# Side-chain replacements in a nanobody against a RelE/StbE toxin

How can one binder accommodate greasy side chains, charged groups and a polar backbone within a single site? That is the problem posed by this bacterial type II toxin-antitoxin mRNA interferase of the RelE/StbE family, whose surface combines helices with β-strands. All structures and binding outcomes here are computed, with no measurements behind them.

Target: MIIHVHRRFKKRYVKLSPFLREKIDRVIMLFEQTPFAPSLCNHALVGALKDKRAISVTSDIRIIYEMEGEHAVVLFLDVGRHGQVYK

Starting nanobody: DVQLVESGGGLVQPGGSLRLSCAASGRTSSRYNMGWFRQAPGKEREFVVAIGRMGMIVDAVSLEGRFTISRDNAKNTVYLQINSLRPEDTAVYYCASGRPGRLLSMQVGEPPVYWGQGTLVTVSS

Computed backbone of the complex, before any changes:
């Protein structure tokens, strides 16, 4: 698995609290090992975000990503509150 | 114990390119995130770019992607390619290693565990 990080993800990550950044780091570690772990609530998105996927960091914070070749290549597109990232 | 030795610094002209190397000793160094920081005269040390053991790359948002990192796990070495050099890039460049799972947080001040001695890059006018 090769992971790339979009500029938008990086910009939003640095604005989050240290607490949320630590949770995001742990979620990414779990994702690297087990992308479909139940706690991630990994699911495909629909509508304007079709072909994208989401994983959960908290009840409100999501990571949006896209993948190629069954997670051979992953691009983290965005991170933030549900209402911010599903646009 | 992890020891980091940088090389490849020097004097370059504006617009030029330079490749820095960081050799890591100790087999456990392959578990750590590896990255580059820099410190210009009179400024605080700032994050440049890092790479995780699984190949995840994070670079500083402010540096416009001119800094490219790669990792050769067989040689236990990371490389920093610096393109389109500007006088503002004049700094001591430090190789650093950070805790597994803390790659993204290095860009916001998570301290590395190990540091190299630094290699000077000077971009002359």
């Amino acid at each position: 698995m090769i992971i790339h990080v979009h500029r938008r993800f990086k910009k939003r990550y640095v604005k989050l609290s240290p607490f949320l950044r630590e949770k995001i780091d742990r979620v990414i570690m779990l994702f690297e090992q087990t992308p479909f772990a139940p706690s991630l609530c990994n699911h495909a998105l629909v509508g304007a975000l079709k072909d994208k996927r989401a994983i959960s960091v908290t009840s409100d914070i999501r990571i949006i990503y896209e993948m190629e070749g069954e997670h051979a290549v992953v691009l983290f597109l965005d991170v933030g509150r549900h209402g911010q990232v599903y646009k | 114990d992890v020891q980091l030795v940088e090389s490849g610094g020097g004097l370059v002209q504006p617009g030029g390119s330079l490749r820095l190397s960081c050799a890591a000793s100790g087999r456990t160094s392959s578990r750590y995130n590896m990255g580059w920081f820099r410190q210009a005269p009179g400024k605080e040390r700032e994050f440049v770019v890092a790479i995780g053991r699984m190949g995840m790359i994070v670079d500083a948002v402010s540096l416009e992607g001119r800094f490219t990192i790669s990792r050769d796990n067989a040689k236990n070495t990371v490389y920093l390619q610096i393109n389109s050099l500007r006088p503002e890039d004049t700094a001591v460049y430090y190789c650093a290693s950070g805790r597994p799972g803390r790659l993204l947080s290095m860009q916001v001040g998570e301290p590395p565990v190990y540091w190299g001695q630094g290699t000077l890059v000077t971009v002359s006018s």

Numbering is sequential along each chain, not by an antibody scheme. Each variant is built on and compared with the baseline, the best design so far.

## 1. Position 53 in CDR2

If p.Arg53Leu is introduced, the predicted verdict for binding is essentially no change. Neither arginine nor leucine keeps a steady contact with the target, which may explain why the charge is dispensable. The starting design remains the baseline.

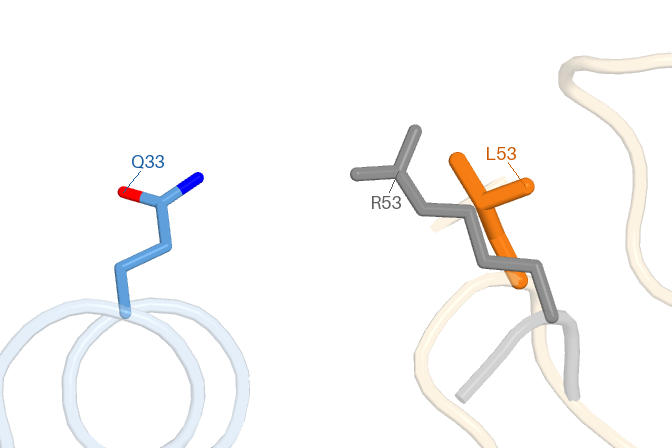
p.Arg53Leu near target Gln33, with the old side chain gray, the new one orange and target residues blue. Only one of the repeated predictions is pictured each time, with dashes for its possible hydrogen bonds; the description keeps to bonds found in a majority of the models.

## 2. Position 54 in CDR2

With p.Met54Asp, the binder is predicted to bind less tightly. Methionine rests against target Glu32, whereas the variant cannot be placed reliably. Repulsion between neighboring carboxylates is plausible, though other changes here have yet to be compared. The baseline stands.

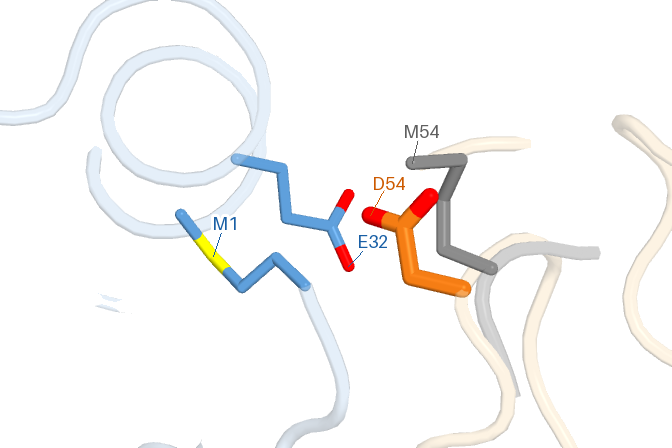
p.Met54Asp laid onto the earlier pose, beside target Met1 and Glu32.

## 3. Positions 54 and 101

For p.Met54Ser with p.Gly101Leu, the predicted outcome is a loss of affinity. Serine shortens the side chain facing target Glu32, while leucine adds bulk where CDR3 grazes target Asp25 and Met29. No dependable pose emerges even without an acid at 54, and neither replacement is kept.

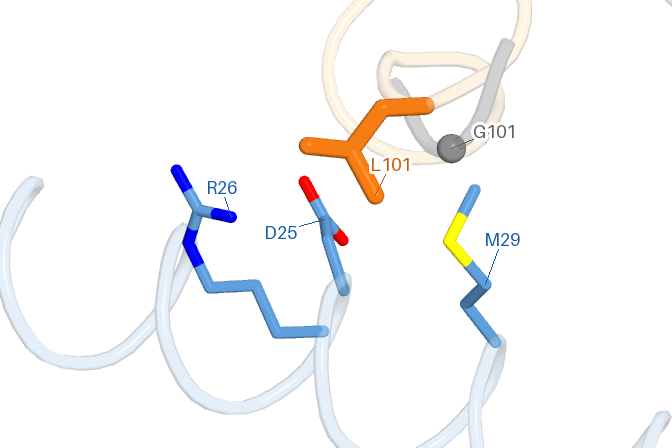
p.Gly101Leu with target Asp25, Arg26 and Met29.

## 4. Positions 54 and 56

Under p.Met54Ser and p.Met56Leu, the modelled interface becomes weaker. Met56 lies against target Ile3, Val5, Ile28 and Phe76. Leucine is also hydrophobic, but shorter and branched. The variant's placement is too uncertain to show what goes wrong, and the baseline stays.

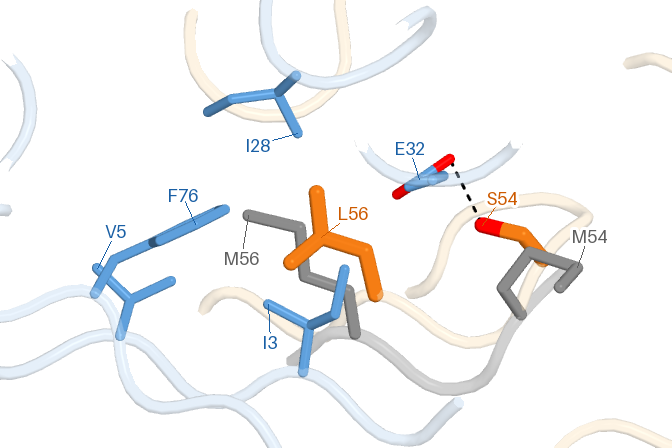
p.Met56Leu and p.Met54Ser with target Ile3, Val5, Ile28, Glu32 and Phe76.

## 5. Positions 54, 56 and 107

The computed binding outlook for p.Met54Ser, p.Met56Leu and p.Gln107Leu is strongly positive. The nanobody repositions: Ser54 hydrogen-bonds to target Glu32, and Leu56 meets Met1, Ile3, Ile28 and Glu32. In CDR3, Gln107 touched target Val14, whereas Leu107 reaches Val5.

Binder Asp59 and Val61 leave target Lys10, breaking a salt bridge. Instead, binder Ile57 and Asp59 form backbone hydrogen bonds with target Met1 and Ile3, in the manner of paired β-strands. Only p.Gln107Leu separates this variant from variant 4, so it is decisive in this background, perhaps by anchoring the new pose hydrophobically. All three replacements enter the baseline.

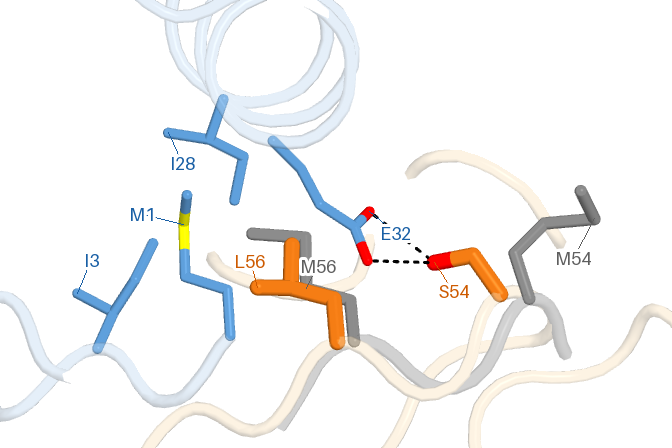
p.Met56Leu and p.Met54Ser, with the old binder laid onto the new pose, beside target Met1, Ile3, Ile28 and Glu32.

## 6. Positions 102 and 105 in CDR3

Should p.Arg102Asp and p.Ser105Asn be adopted, the target is expected to be held far more weakly. Arginine's salt bridge to target Glu22 gives way to a like charge near Asp25. Asn105 hydrogen-bonds to target Tyr13 but loses serine's bonds to Asp25. Both changes could contribute, and both are dropped.

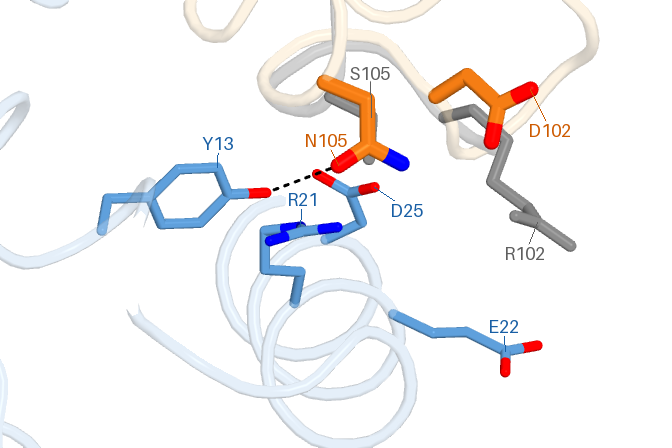
p.Ser105Asn and p.Arg102Asp with target Tyr13, Arg21, Glu22 and Asp25.

## 7. Position 56 in CDR2

If p.Leu56Thr is introduced, predicted binding stays about the same. Threonine retains target Met1 and Ile3, loses Ile28 and hydrogen-bonds to Glu32. The polar gain may offset the hydrophobic loss. Leu56 remains in the baseline.

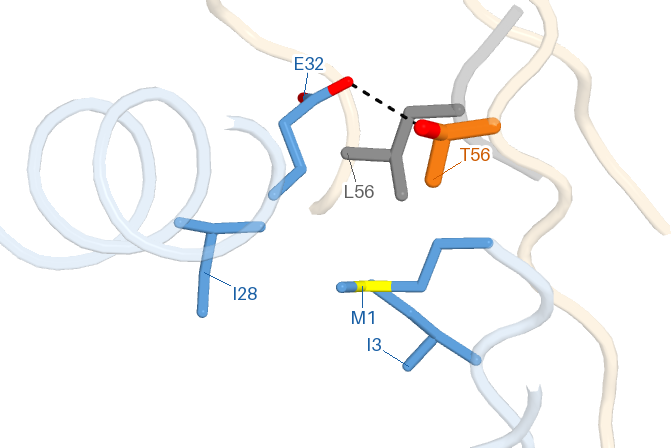
p.Leu56Thr with target Met1, Ile3, Ile28 and Glu32.

## 8. Positions 57, 59 and 104

With p.Ile57Leu, p.Asp59Tyr and p.Leu104His, the binder is predicted to bind far less tightly. In the baseline, Ile57 and Asp59 pair with the target's first strand, Asp59 also hydrogen-bonds to His4, and Leu104 nestles among target Phe9, Tyr13 and Ile28. Polar histidine may suit that patch poorly, but the variant has no trustworthy pose and the causes cannot be separated. It is set aside.

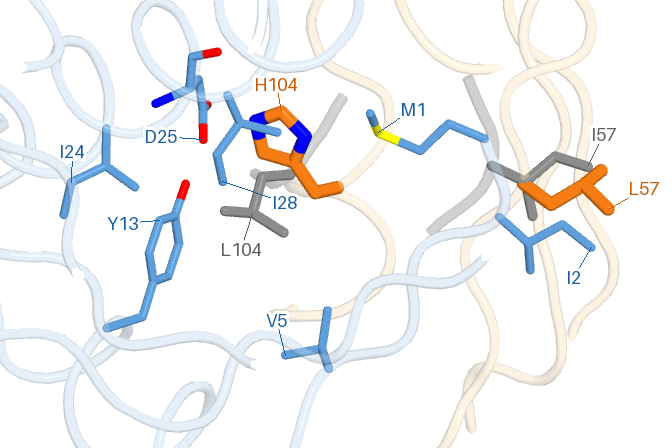
p.Leu104His and p.Ile57Leu with target Met1, Ile2, Tyr13, Asp25 and Ile28.

## 9. Positions 33 and 111

For p.Asn33Pro in CDR1 with p.Pro111Gly in CDR3, the predicted outcome is a gain of affinity. Neither position steadily touches the target before or after, although binder Arg102 gains contact with target Asp25. Proline restricts a backbone and glycine frees it, so loop shape may matter, but the contacts do not establish why. Both replacements join the baseline.

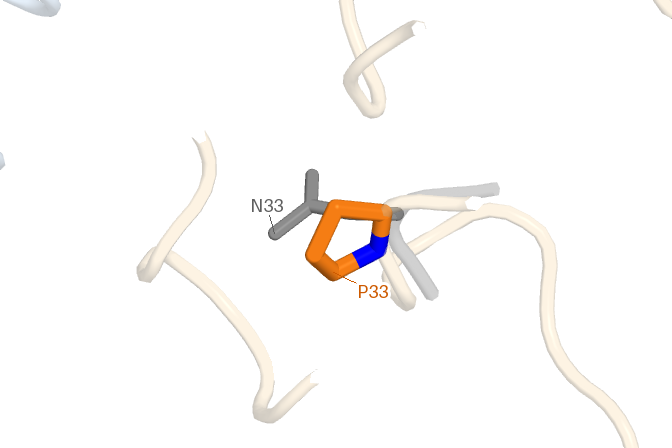
p.Asn33Pro, with no target residue close enough to draw.

## 10. Positions 55, 56 and 104

Under p.Gly55Thr, p.Leu56Phe and p.Leu104Phe, the modelled interface becomes much weaker. Where glycine only brushed target Met1, Thr55 touches Ile3 and hydrogen-bonds to Glu32. Phe56 moves to target Ile2, and Phe104 adds Ile3 and Phe76 to leucine's partners.

However, binder Ser54 loses its bond to Glu32, and Ile57 its backbone bond to Met1. The added bulk seems to displace CDR2 along the target strand, outweighing the new contacts. The baseline holds.

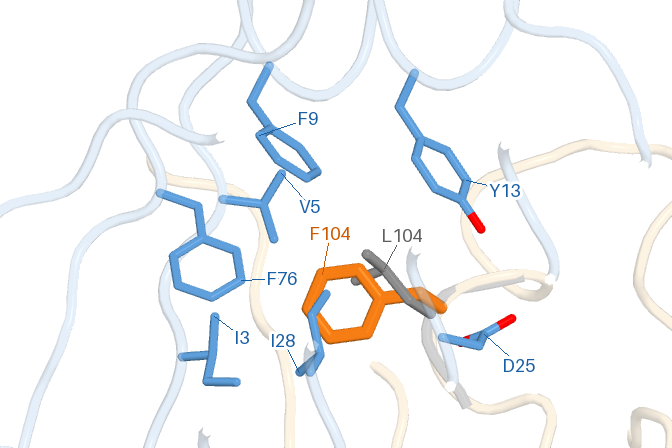
p.Leu104Phe among target Ile3, Phe9, Tyr13, Ile28 and Phe76.

## 11. Positions 56 and 107

The computed binding outlook for p.Leu56Pro with p.Leu107Phe is strongly negative. Pro56 loses target Ile3, while Phe107 keeps Val5 but loses Tyr13. The hydrogen bonds from binder Ser54 to Glu32 and Asp59 to His4 also disappear. Proline may distort the approach to the paired strand, or the aromatic ring may fit poorly. Neither is retained.

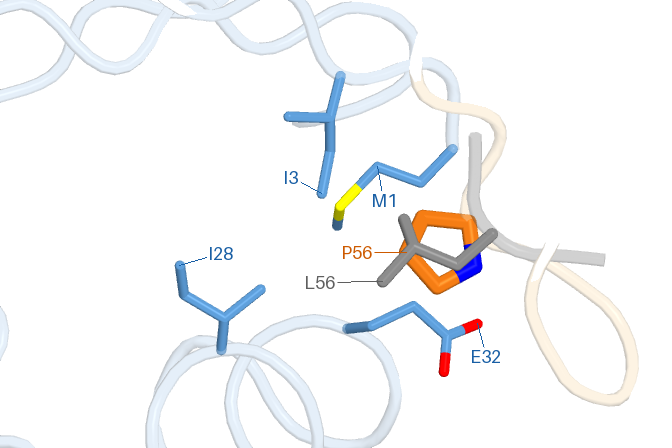
p.Leu56Pro with target Met1, Ile3, Ile28 and Glu32.

## 12. Position 102 in CDR3

Should p.Arg102Ser be adopted, the target is expected to be held far more weakly. Arginine touches target Glu22 and forms a salt bridge with Asp25; serine keeps neither. The pose shifts, returning binder Asp59 to target Lys10 and separating Ile57 from Met1. This lone replacement suggests that a long cationic side chain helps position the whole binder. Arg102 stays.

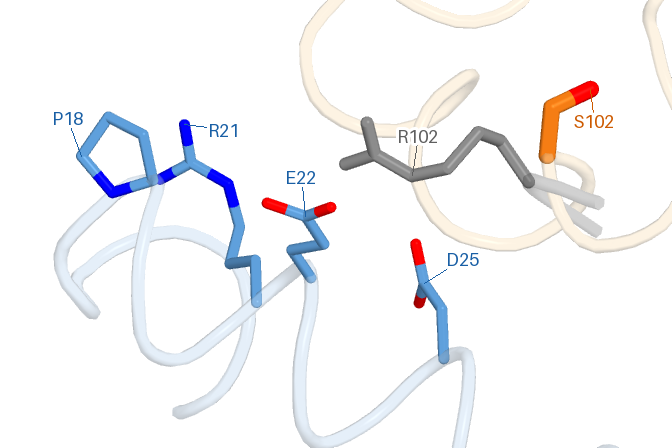
p.Arg102Ser with target Pro18, Arg21, Glu22 and Asp25.

## 13. Position 112 in CDR3

If p.Pro112Ile is introduced, the predicted verdict for binding is improvement. Neither residue makes steady target contact. Nearby, binder Leu107 gains target Lys10 and Glu110 gains Arg21, while the Val61 contact with Leu75 and the Arg102 packing against Asp25 are lost. Removing proline's constraint may let CDR3 settle more favorably. This variant becomes the baseline.

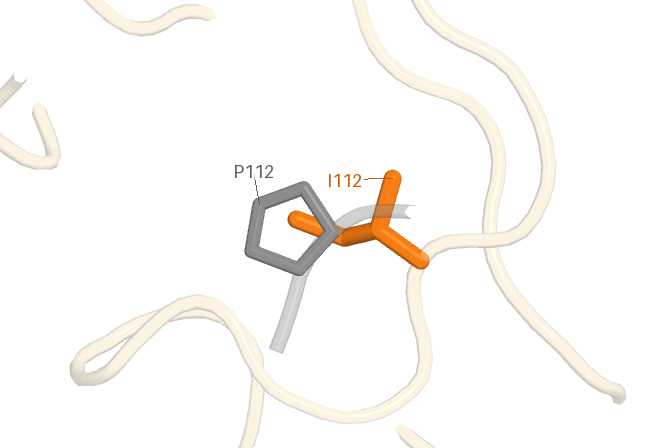
p.Pro112Ile, with no target residue close enough to draw.

## 14. Positions 58, 105 and 108

With p.Val58Leu, p.Ser105Leu and p.Val108Leu, the binder is predicted to bind far less tightly. Leu58 makes firmer contact with target Ile3, and Leu108 keeps valine's partners, Tyr13, Val14 and Arg21. Leu105, however, loses serine's hydrogen bonds to Tyr13 and Asp25, and the salt bridge from binder Arg102 to Glu22 breaks. Disruption of this polar network is a plausible cause, though not isolated. The baseline is unchanged.

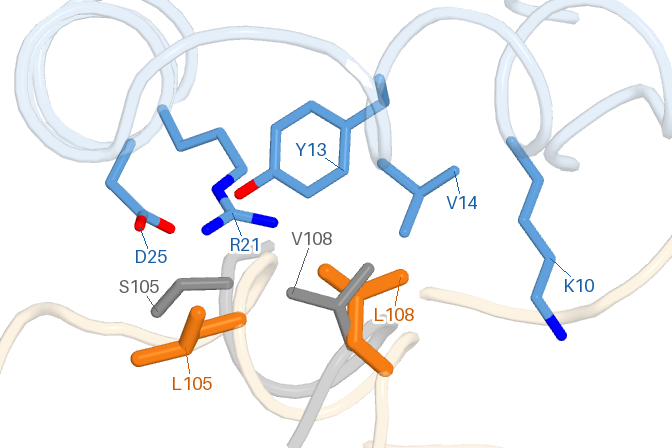
p.Val108Leu and p.Ser105Leu with target Tyr13, Val14, Arg21 and Asp25.

## 15. Positions 58, 101 and 107

For p.Val58Lys, p.Gly101Asn and p.Leu107Tyr, the predicted outcome is a large loss of affinity. Lys58 gains a backbone bond with target Ile3, and Asn101 leans on Met29, both previously only skimmed. Tyr107 keeps target Val5 and Lys10 but loses Tyr13, and binder Leu56 pulls away from Met1, Ile3 and Ile28. The larger side chains may collectively unseat CDR2. None is carried forward.

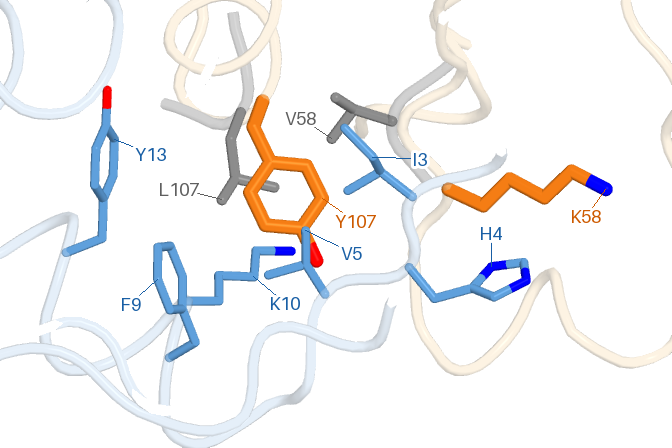
p.Leu107Tyr and p.Val58Lys with target Ile3, Val5, Lys10 and Tyr13.

## 16. Positions 54 and 56 in CDR2

Under p.Ser54Tyr and p.Leu56Tyr, the modelled interface becomes much weaker. Tyr54 touches target Gln33 in place of serine's bond to Glu32, and Tyr56 loses Ile28. CDR3 also loosens, with Leu103, Leu107 and Glu110 losing target Asp25, Val5 and Arg21, respectively. The rings may be too large for this pose, and the baseline stands.

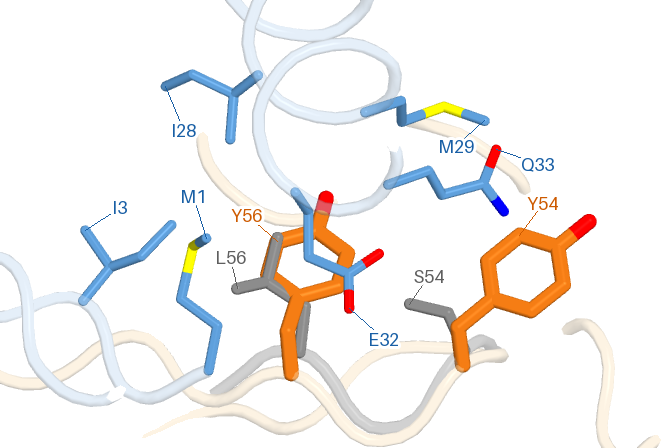
p.Leu56Tyr and p.Ser54Tyr with target Met1, Ile3, Ile28, Glu32 and Gln33.

## 17. Positions 55, 58 and 98

The computed binding outlook for p.Gly55Asn, p.Val58Leu and p.Gly98Ser is strongly negative. Asn55 only grazes target Met1, Leu58 sits more firmly against Ile3 and Val5, and position 98 in CDR3 still has no steady contact. Binder Leu56 loses target Ile28, and Leu107 loses Lys10. These modest changes hardly explain so large a drop; replacing the glycines might restrict the loops. The variant is discarded.

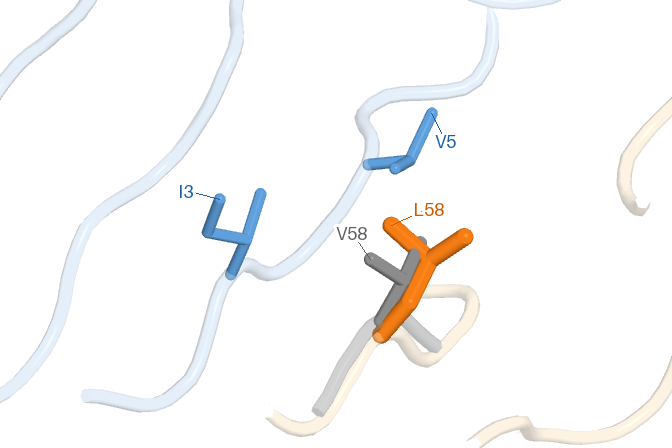
p.Val58Leu with target Ile3 and Val5.

## 18. Position 102 in CDR3

Should p.Arg102Lys be adopted, the target is expected to be held about equally tightly. Lysine makes only glancing contact with target Glu22 and Asp25, where arginine forms salt bridges, and binder Leu103 gains target Ile28. Taken with the serine and aspartate variants, this suggests that nearby positive charge matters more than exact bridging geometry. The baseline keeps arginine.

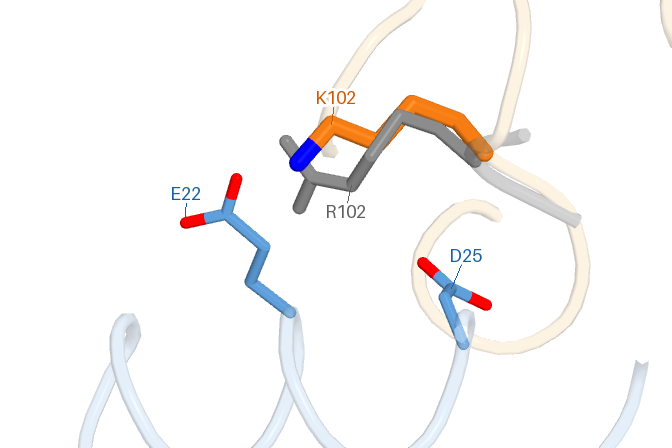
p.Arg102Lys with target Glu22 and Asp25.

## The resulting design

Variant 13 is the best overall, carrying p.Asn33Pro, p.Met54Ser, p.Met56Leu, p.Gln107Leu, p.Pro111Gly and p.Pro112Ile. Its interface is confidently modelled, and its predicted binding is far better than that of the starting nanobody.

Final sequence: DVQLVESGGGLVQPGGSLRLSCAASGRTSSRYPMGWFRQAPGKEREFVVAIGRSGLIVDAVSLEGRFTISRDNAKNTVYLQINSLRPEDTAVYYCASGRPGRLLSMLVGEGIVYWGQGTLVTVSS

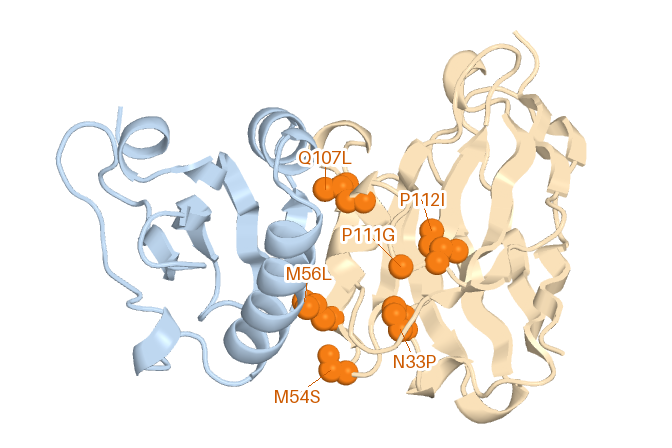
The final complex, with the target pale blue, the binder pale orange and side chains differing from the start as orange spheres.

## What this target wants

The predictions favor backbone pairing of binder Ile57, Asp59 and Val61 with target Met1, Ile3 and Val5. Beside this strand, they favor compact side chains: Ser54 bonding to target Glu32, and leucine or threonine at 56.

In CDR3, the favored pattern is aliphatic: Leu104 against target Phe9, Tyr13 and Ile28, Leu107 against Val5, Lys10 and Tyr13, and Val108 against Tyr13, Val14 and Arg21. Polar groups complete the fit, with arginine or lysine at 102 facing target Glu22 and Asp25, Ser105 and the neighboring backbone bonding to Asp25, and Glu110 pairing with Arg21. Loop residues without direct contacts also matter, as Ile112 and the Pro33/Gly111 pair show.

The predictions disfavor removing the positive charge at 102 or placing an acid at 54. Aromatic rings at 54, 56, 104 or 107, larger residues at 58 or 105, and replacements of Gly55 or Gly101 also fare poorly, although these occur only in combinations. Added contacts do not appear to compensate for disturbing the strand pairing or the polar network around target Asp25.